# Substitutions in a nanobody against ThiS

The target is the sulfur carrier protein ThiS from an Acidobacteriota bacterium.

Target sequence: MKTITLEINGKMRTIPPVASVRELLGVLGIEGNQVAVELNRAIVRRAEWDATPIADRDRVEIVQFVGGG

Starting nanobody, numbered sequentially along the chain: QLQLVESGGGLVQAGGSLRLSCTASGFAKTMGWFRQGPGKEREFVASIIWSDGTTYYADSVKGRFTISRDNAKNTLYLQMNSLKSEDTAVYYCAAFQTDPDDGGDVTVYWGKGTRVTVSS

Predicted starting complex, target first:
């Protein structure tokens, strides 16, 4: 079965095929509240997650924002 | 080894509905459905985070498909409404696990698949 390889938070990961940032979060099991996504050094807004494609060897940074305390 | 058994596939006319089920011998953090149409690569359909019920959908199925779970029966569901000919595929139940040591590669356990054919 085809897989893709991504750099996620500085580490190379092999994952099942996903077409978008939203699907990537779904495979990784990451709940999307208070999460920022950067794809290839560019911020991907939550409204863009469905429309933003993922390609083999993309660089992804996923950061959880911690609210003020 | 996690075992997944799908059921509920069949032949249905366009515009119709089907409900797929997947019974699991155990659980992973996230479970979901992929599908593979004739001559195509296997593609993501939907997933659910088991602990809190957060769902994700492929754009092509949003508003038509609903993923859900029944914790008591260890069963994952996919309700498919407003079916289209392009939904014709073998549907695979999937469970996603990561290596706890390094948060590494996603290991996927697959069912054998259940065939859905949507006729026009």
């Amino acid at each position: 079965m085809k897989t893709i390889t991504l750099e996620i938070n500085g580490k190379m990961r092999t994952i099942p095929p996903v077409a978008s940032v939203r699907e990537l979060l779904g495979v990784l099991g990451i709940e999307g509240n208070q999460v920022a996504v950067e794809l290839n050094r560019a911020i991907v807004r939550r409204a863009e997650w469905d429309a933003t494609p993922i390609a083999d060897r993309d660089r992804v940074e996923i950061v959880q924002f911690v609210g003020g305390g | 080894q996690l075992q997944l058994v799908e059921s509920g596939g069949g032949l249905v006319q366009a515009g119709g509905s089907l409900r797929l089920s997947c019974t699991a011998s155990g659980f992973a953090k996230t479970m979901g459905w992929f599908r593979q149409g004739p001559g195509k690569e296997r593609e993501f359909v939907a997933s659910i985070i088991w602990s809190d019920g957060t769902t994700y959908y492929a754009d092509s199925v949003k508003g038509r498909f609903t993923i859900s779970r029944d914790n008591a029966k260890n069963t994952l569901y996919l309700q498919m409404n407003s079916l289209k000919s392009e939904d014709t595929a073998v549907y695979y139940c999937a469970a996603f696990q990561t290596d706890p040591d390094d948060g590494g590669d996603v290991t996927v356990y697959w069912g054998k698949g259940t065939r859905v054919t949507v006729s026009s």

All structures and binding effects described here are computed, and none is measured.

## Trial 1: Gly103Arg

Would the binder's Gly103Arg variant bind the target more weakly than the starting design, or more strongly?

Prediction: More strongly, most likely. Binder Gly103 uses its backbone to hydrogen-bond to target Arg13, whereas arginine bonds to target Gln64. The longer reach may explain the gain, even though binder Tyr56 loses a hydrogen bond to target Gly32. This variant becomes the parent sequence, the best design so far and the basis for further substitutions.

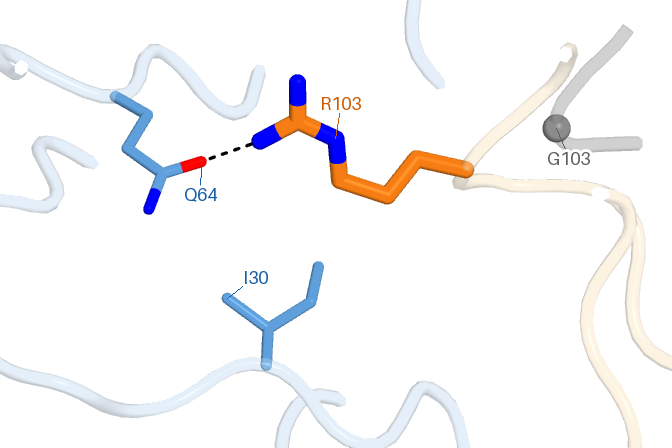
Gly103Arg, with the old binder laid onto the new pose, the old residue in gray, the new side chain in orange and target Ile30 and Gln64 in blue. Dashes in these pictures mark polar contacts in a single prediction; the text counts only contacts that most of the models share.

## Trial 2: Ser51Thr

If Ser51Thr were made, would binding suffer?

Prediction: Yes, binding is expected to suffer. Neither residue makes steady contact with the target, so the contacts do not explain the loss. Ser51 stays.

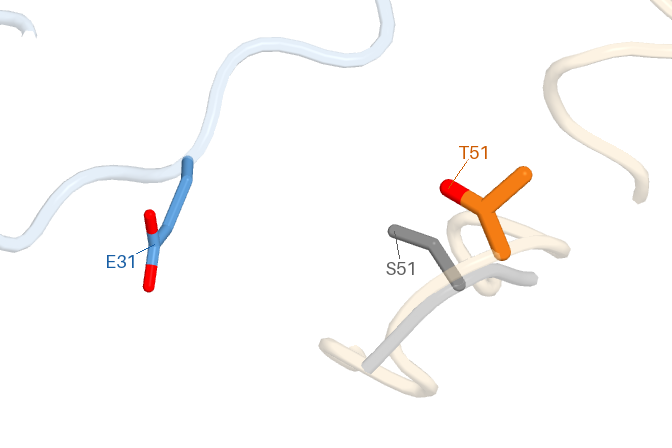
Ser51Thr, shown with target Glu31.

## Trial 3: Asp52Ser/Phe96Met

Does Asp52Ser/Phe96Met make the binder stick better?

Prediction: Yes, it improves modelled binding. Binder Asp52 only grazes target Glu31, while serine hydrogen-bonds to it and removes a nearby like charge. Met96 rests against target Val27, as phenylalanine does. Elsewhere, binder Thr54 gains a hydrogen bond to target Glu31, binder Tyr56 regains its bond to target Gly32, and binder Val106 packs against target Pro16. Neither substitution can be credited alone, and both enter the parent sequence.

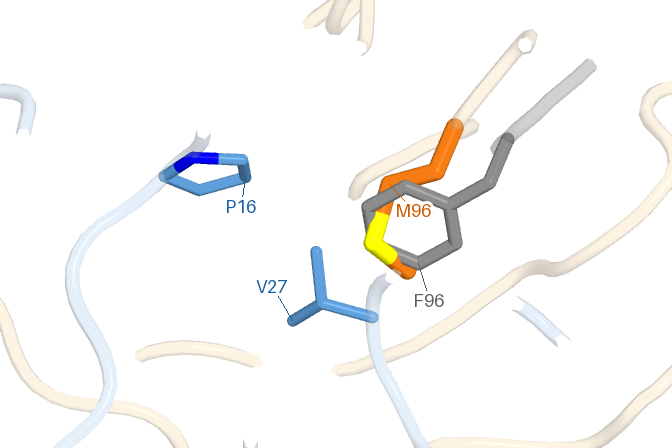
Phe96Met, shown with target Pro16 and Val27.

## Trial 4: Ser47His

Up, down or flat: how does Ser47His affect binding?

Prediction: Down, sharply. Binder Ser47 hydrogen-bonds to the backbone of target Gly26, in a helix. With histidine, the binder cannot be placed reliably on the target. The ring may be too bulky for such a close approach. Ser47 stays.

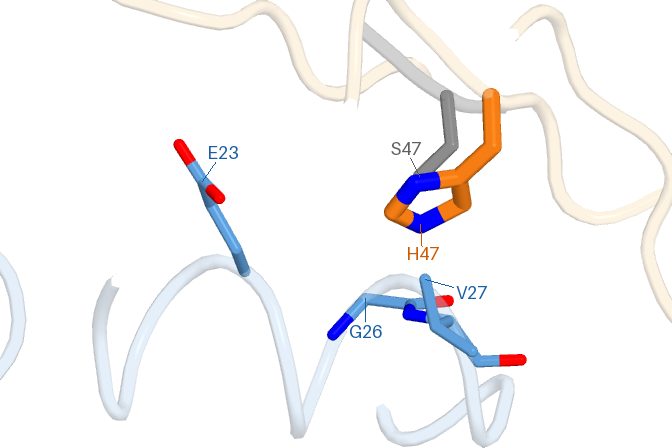
Ser47His, shown with target Glu23, Gly26 and Val27.

## Trial 5: Ser47Asn

Would Ser47Asn make binding weaker than in the parent sequence, or stronger?

Prediction: Much weaker, most likely. Asparagine keeps the hydrogen bond to target Gly26 and also presses against that residue, while binder Val106 loses contact with target Val27. The bond alone is apparently not enough, and the larger side chain may disturb the surrounding fit. The variant is set aside.

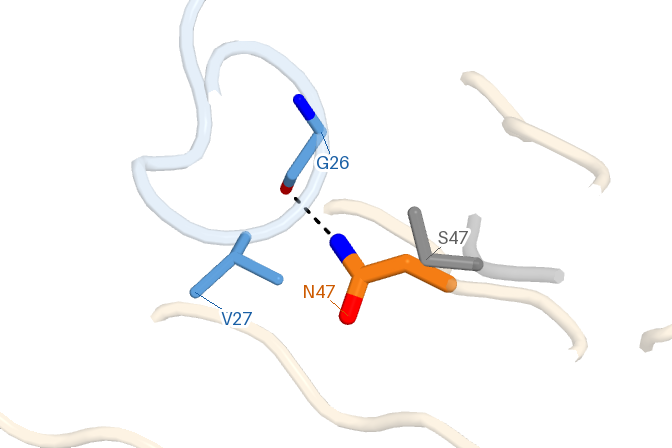
Ser47Asn, shown with target Gly26 and Val27.

## Trial 6: Tyr56Leu/Thr98Phe

If Tyr56Leu/Thr98Phe were made, would binding suffer?

Prediction: Yes, computed binding suffers badly. Binder Tyr56 lies against target Arg22, Leu25 and Gly26 and hydrogen-bonds to the target backbone at Ile30 and Gly32. Leucine has no hydroxyl and touches only target Arg22 and Glu23. Binder Ser47 also loses its bond to target Gly26.

Binder Phe98 packs against target Arg13 and Leu28, which threonine hardly reaches, and binder Thr30 and Met96 gain contacts. These additions apparently fail to compensate, although this trial cannot separate the two substitutions. Neither is kept.

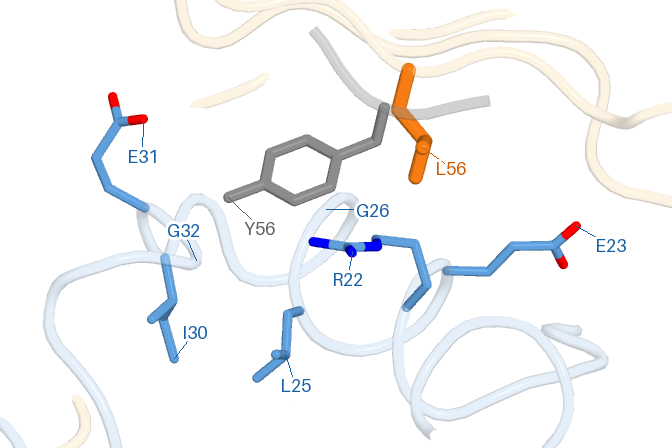
Tyr56Leu, with target residues including Arg22, Glu23, Ile30 and Gly32.

## Trial 7: Asp102Glu

Does Asp102Glu give the binder a better hold on the target?

Prediction: No, modelled binding stays roughly where it is. Both acidic residues only brush target Arg13, so the extra length seems to add nothing useful. The parent sequence is unchanged.

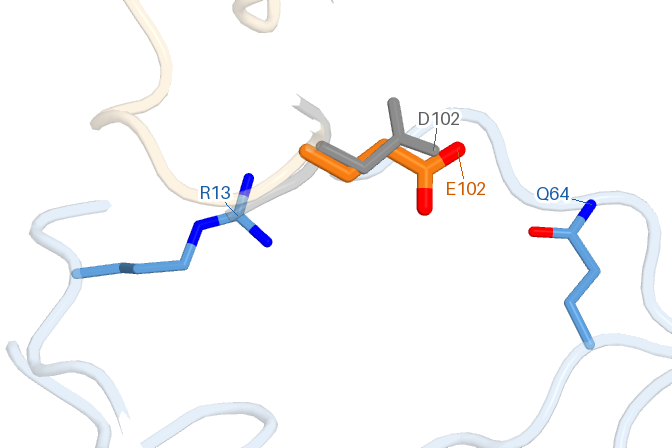
Asp102Glu, shown with target Arg13 and Gln64.

## Trial 8: Ile49Leu

Does binding go up, go down or stay flat with Ile49Leu?

Prediction: Flat. Like isoleucine, leucine sits against Gly29 and Glu31 in a target loop. A nonpolar side chain of the same size seems to serve equally well despite its different branching. Ile49 stays.

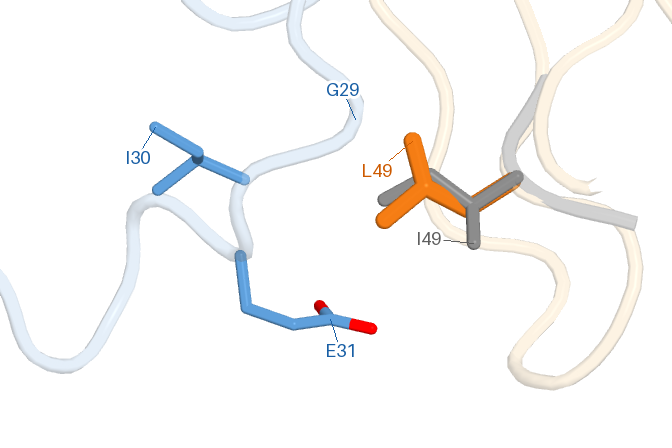
Ile49Leu, shown with target Gly29, Ile30 and Glu31.

## Trial 9: Tyr56Lys/Arg103Phe

Would the Tyr56Lys/Arg103Phe variant bind more weakly than the parent sequence, or more strongly?

Prediction: Far more weakly, most likely. In the parent sequence, binder Tyr56 spans the target's helix and the following loop, while binder Arg103 now only skims target Asn9, Lys11 and Arg13. The variant has no dependable bound arrangement from which to read new contacts. Losing the tyrosine is a plausible cause, but its effect is not isolated. Both substitutions are dropped.

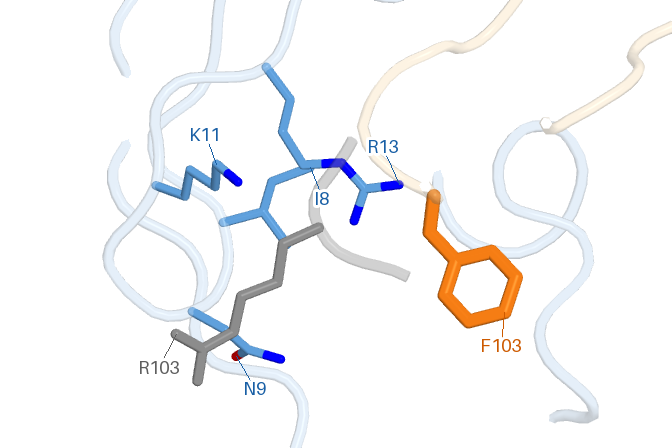
Arg103Phe, with the variant laid onto the parent's pose beside target Ile8, Asn9, Lys11 and Arg13.

## Trial 10: Thr54Asn

Would binding suffer with Thr54Asn?

Prediction: No, it is expected to hold steady. Threonine and asparagine each touch target Glu31 and hydrogen-bond to it, suggesting that either a hydroxyl or an amide can partner this carboxylate. The parent sequence keeps Thr54.

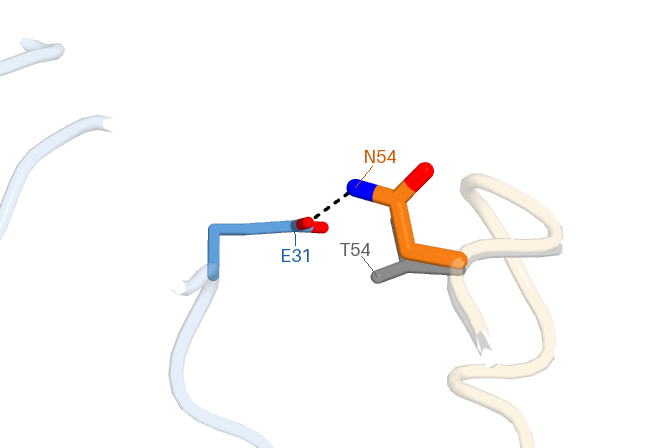
Thr54Asn, shown with target Glu31.

## Trial 11: Tyr56Asp

Does Tyr56Asp make the binder stick better?

Prediction: No, it makes modelled binding much worse. No trustworthy complex emerges. Aspartate is probably too short to reproduce the tyrosine's packing against the target helix and its bonds to the loop backbone. It also brings a negative charge toward a region containing target Glu23 and Glu31. Tyr56 stays.

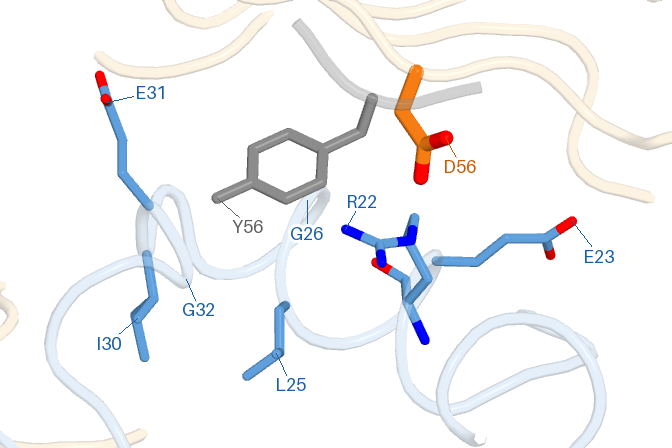
Tyr56Asp, with target residues including Arg22, Glu23, Gly26 and Glu31.

## Trial 12: Ser47Tyr

Up, down or flat: what does Ser47Tyr do to binding?

Prediction: Down, by a wide margin. The serine's hydrogen bond to target Gly26 gives way to an uncertain placement of the whole binder. Tyrosine also has a hydroxyl, but carries it beyond a large ring, so crowding is again a likely explanation. The substitution is not kept.

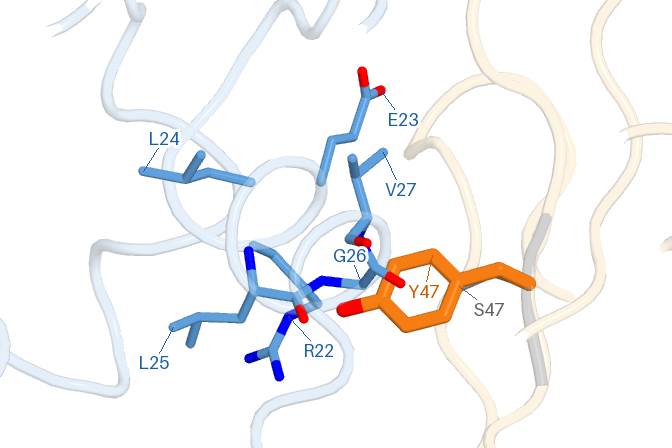
Ser47Tyr, with the variant laid onto the parent's pose beside target Arg22 through Val27.

## Trial 13: Ser47Pro/Met96Gln

Would Ser47Pro/Met96Gln leave binding weaker than in the parent sequence, or stronger?

Prediction: Much weaker, most likely. The modelled complex is too uncertain to assign contacts. Proline lacks a hydroxyl to offer target Gly26, and glutamine puts a polar amide where methionine meets the nonpolar target Val27. Either change or both could be responsible, and neither is carried forward.

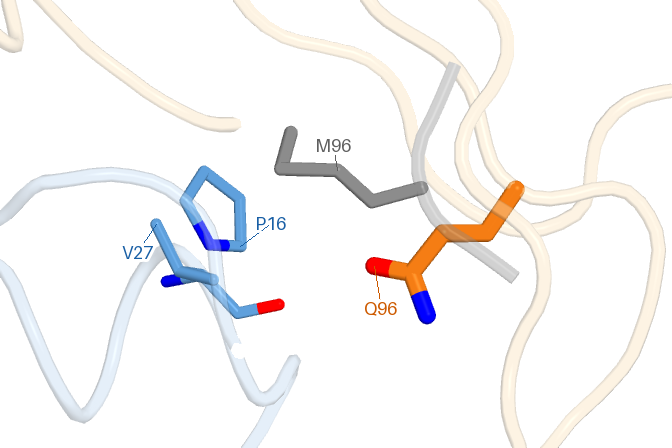
Met96Gln, with the variant laid onto the parent's pose beside target Pro16 and Val27.

## Trial 14: Tyr56Leu

If Tyr56Leu were made alone, would binding suffer?

Prediction: Yes, binding is expected to suffer. Leucine again touches target Arg22 and Glu23, giving up the tyrosine's bonds to target Ile30 and Gly32, and binder Ser47 again loses its bond to target Gly26. New packing of binder Arg42 against target Pro17 and binder Val106 against target Leu28 does not appear to make up for this.

The predicted loss is smaller than in trial 6, which suggests that Thr98Phe adds to the harm there despite its extra contacts. Tyr56 stays.

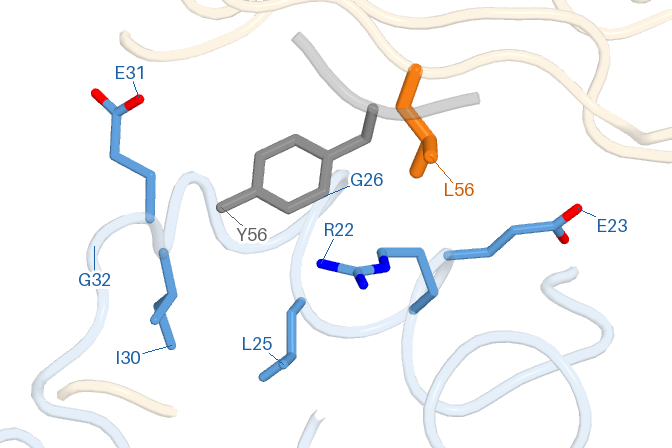
Tyr56Leu, with target residues including Arg22, Glu23, Leu25 and Gly26.

## Trial 15: Asp102Asn

Does Asp102Asn help the binder hold the target?

Prediction: Yes, it improves computed binding. Binder Asp102 scarcely meets target Arg13. Asparagine hydrogen-bonds to that residue through both backbone and side chain, and also bonds to the backbone of target Leu28. An amide can donate hydrogen bonds as well as accept them, which may explain why it helps where glutamate does not.

Binder Lys29 and Val106 lose their contacts with target Gly29 and Val27, respectively, but the trade appears favorable. Asn102 joins the parent sequence.

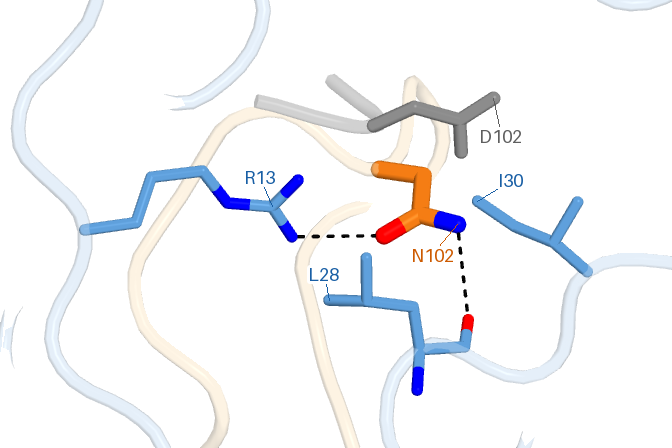
Asp102Asn, shown with target Arg13, Leu28 and Ile30.

## Trial 16: Ile49Thr

Up, down or flat: how does Ile49Thr affect binding?

Prediction: Down, steeply. Isoleucine packs against target Gly29 and Glu31, which the smaller, more polar threonine hardly touches. Binder Tyr56 loses its bond to target Gly32, and binder Asn102 loses its backbone bond to target Arg13 and its bond to target Leu28. Since leucine is tolerated, nonpolar bulk here probably helps seat the wider interface. Ile49 stays.

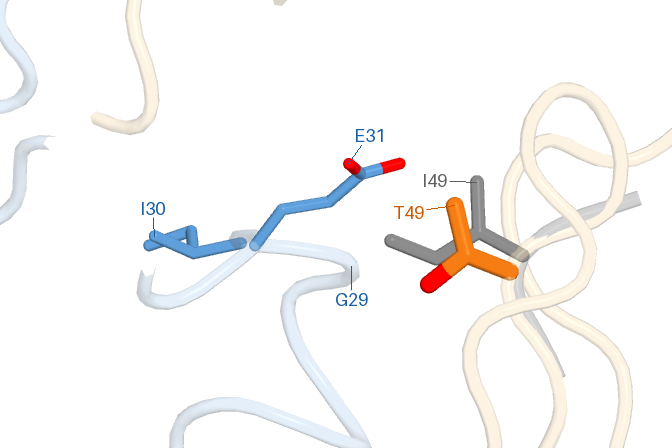
Ile49Thr, shown with target Gly29, Ile30 and Glu31.

## Trial 17: Asp105Thr

Would the Asp105Thr variant bind more weakly than the parent sequence, or more strongly?

Prediction: More weakly, most likely. Binder Asp105 touches Thr14 in a target strand and hydrogen-bonds to its backbone. Threonine keeps only the packing, so the missing bond is a likely cause. Binder Phe34 also loses contact with target Pro17, while binder Lys29 regains contact with target Gly29. Asp105 stays.

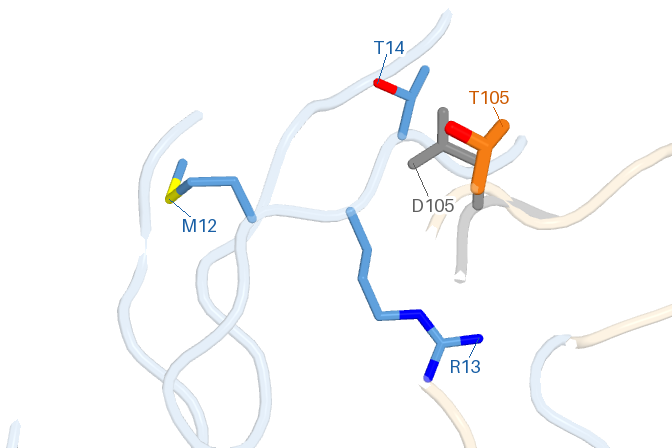
Asp105Thr, shown with target Met12, Arg13 and Thr14.

## What the predictions favor

The best design in the series carries Asp52Ser/Phe96Met/Asp102Asn/Gly103Arg. It is predicted to bind far better than the starting nanobody, and its interface is modelled with confidence.

Final sequence: QLQLVESGGGLVQAGGSLRLSCTASGFAKTMGWFRQGPGKEREFVASIIWSSGTTYYADSVKGRFTISRDNAKNTLYLQMNSLKSEDTAVYYCAAMQTDPDNRGDVTVYWGKGTRVTVSS

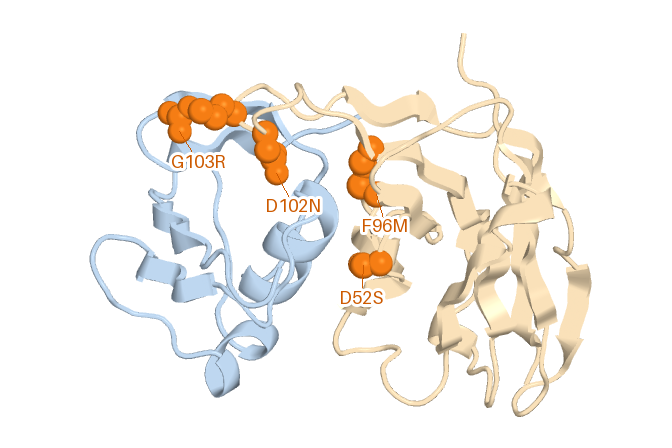
The whole final complex, with the target in pale blue, the binder in pale orange and the side chains that differ from the start as orange spheres.

At the target's helix and following loop, from Arg22 to Gly32, binder positions 47, 49 and 56 appear to carry the interface. The predictions favor a small serine at 47 to bond to the helix backbone, a nonpolar isoleucine or leucine at 49 to cover the loop, and a tyrosine at 56 to bridge the two. Near target Glu31, they favor neutral hydrogen-bond donors on the binder: threonine or asparagine at 54, and serine at 52. That serine is tested only together with binder Met96, which covers target Val27.

Along the target strand around Arg13 and Thr14, the predictions favor a binder with an amide at 102, arginine over glycine at 103 and aspartate at 105. The arginine's partners vary between models, and in the final one they are target Asn9 and Arg13. Binder Gly104 and Val106 add backbone hydrogen bonds to the strand, while binder Phe34, Val106 and Val108 gather around target Pro16.

The changes to avoid in the binder, according to these predictions, are larger side chains at 47, a smaller polar residue at 49, loss of the tyrosine at 56, and threonine at 51 or 105. Overall, they favor side chains sized to fit closely while preserving hydrogen bonds to the exposed backbone of ThiS.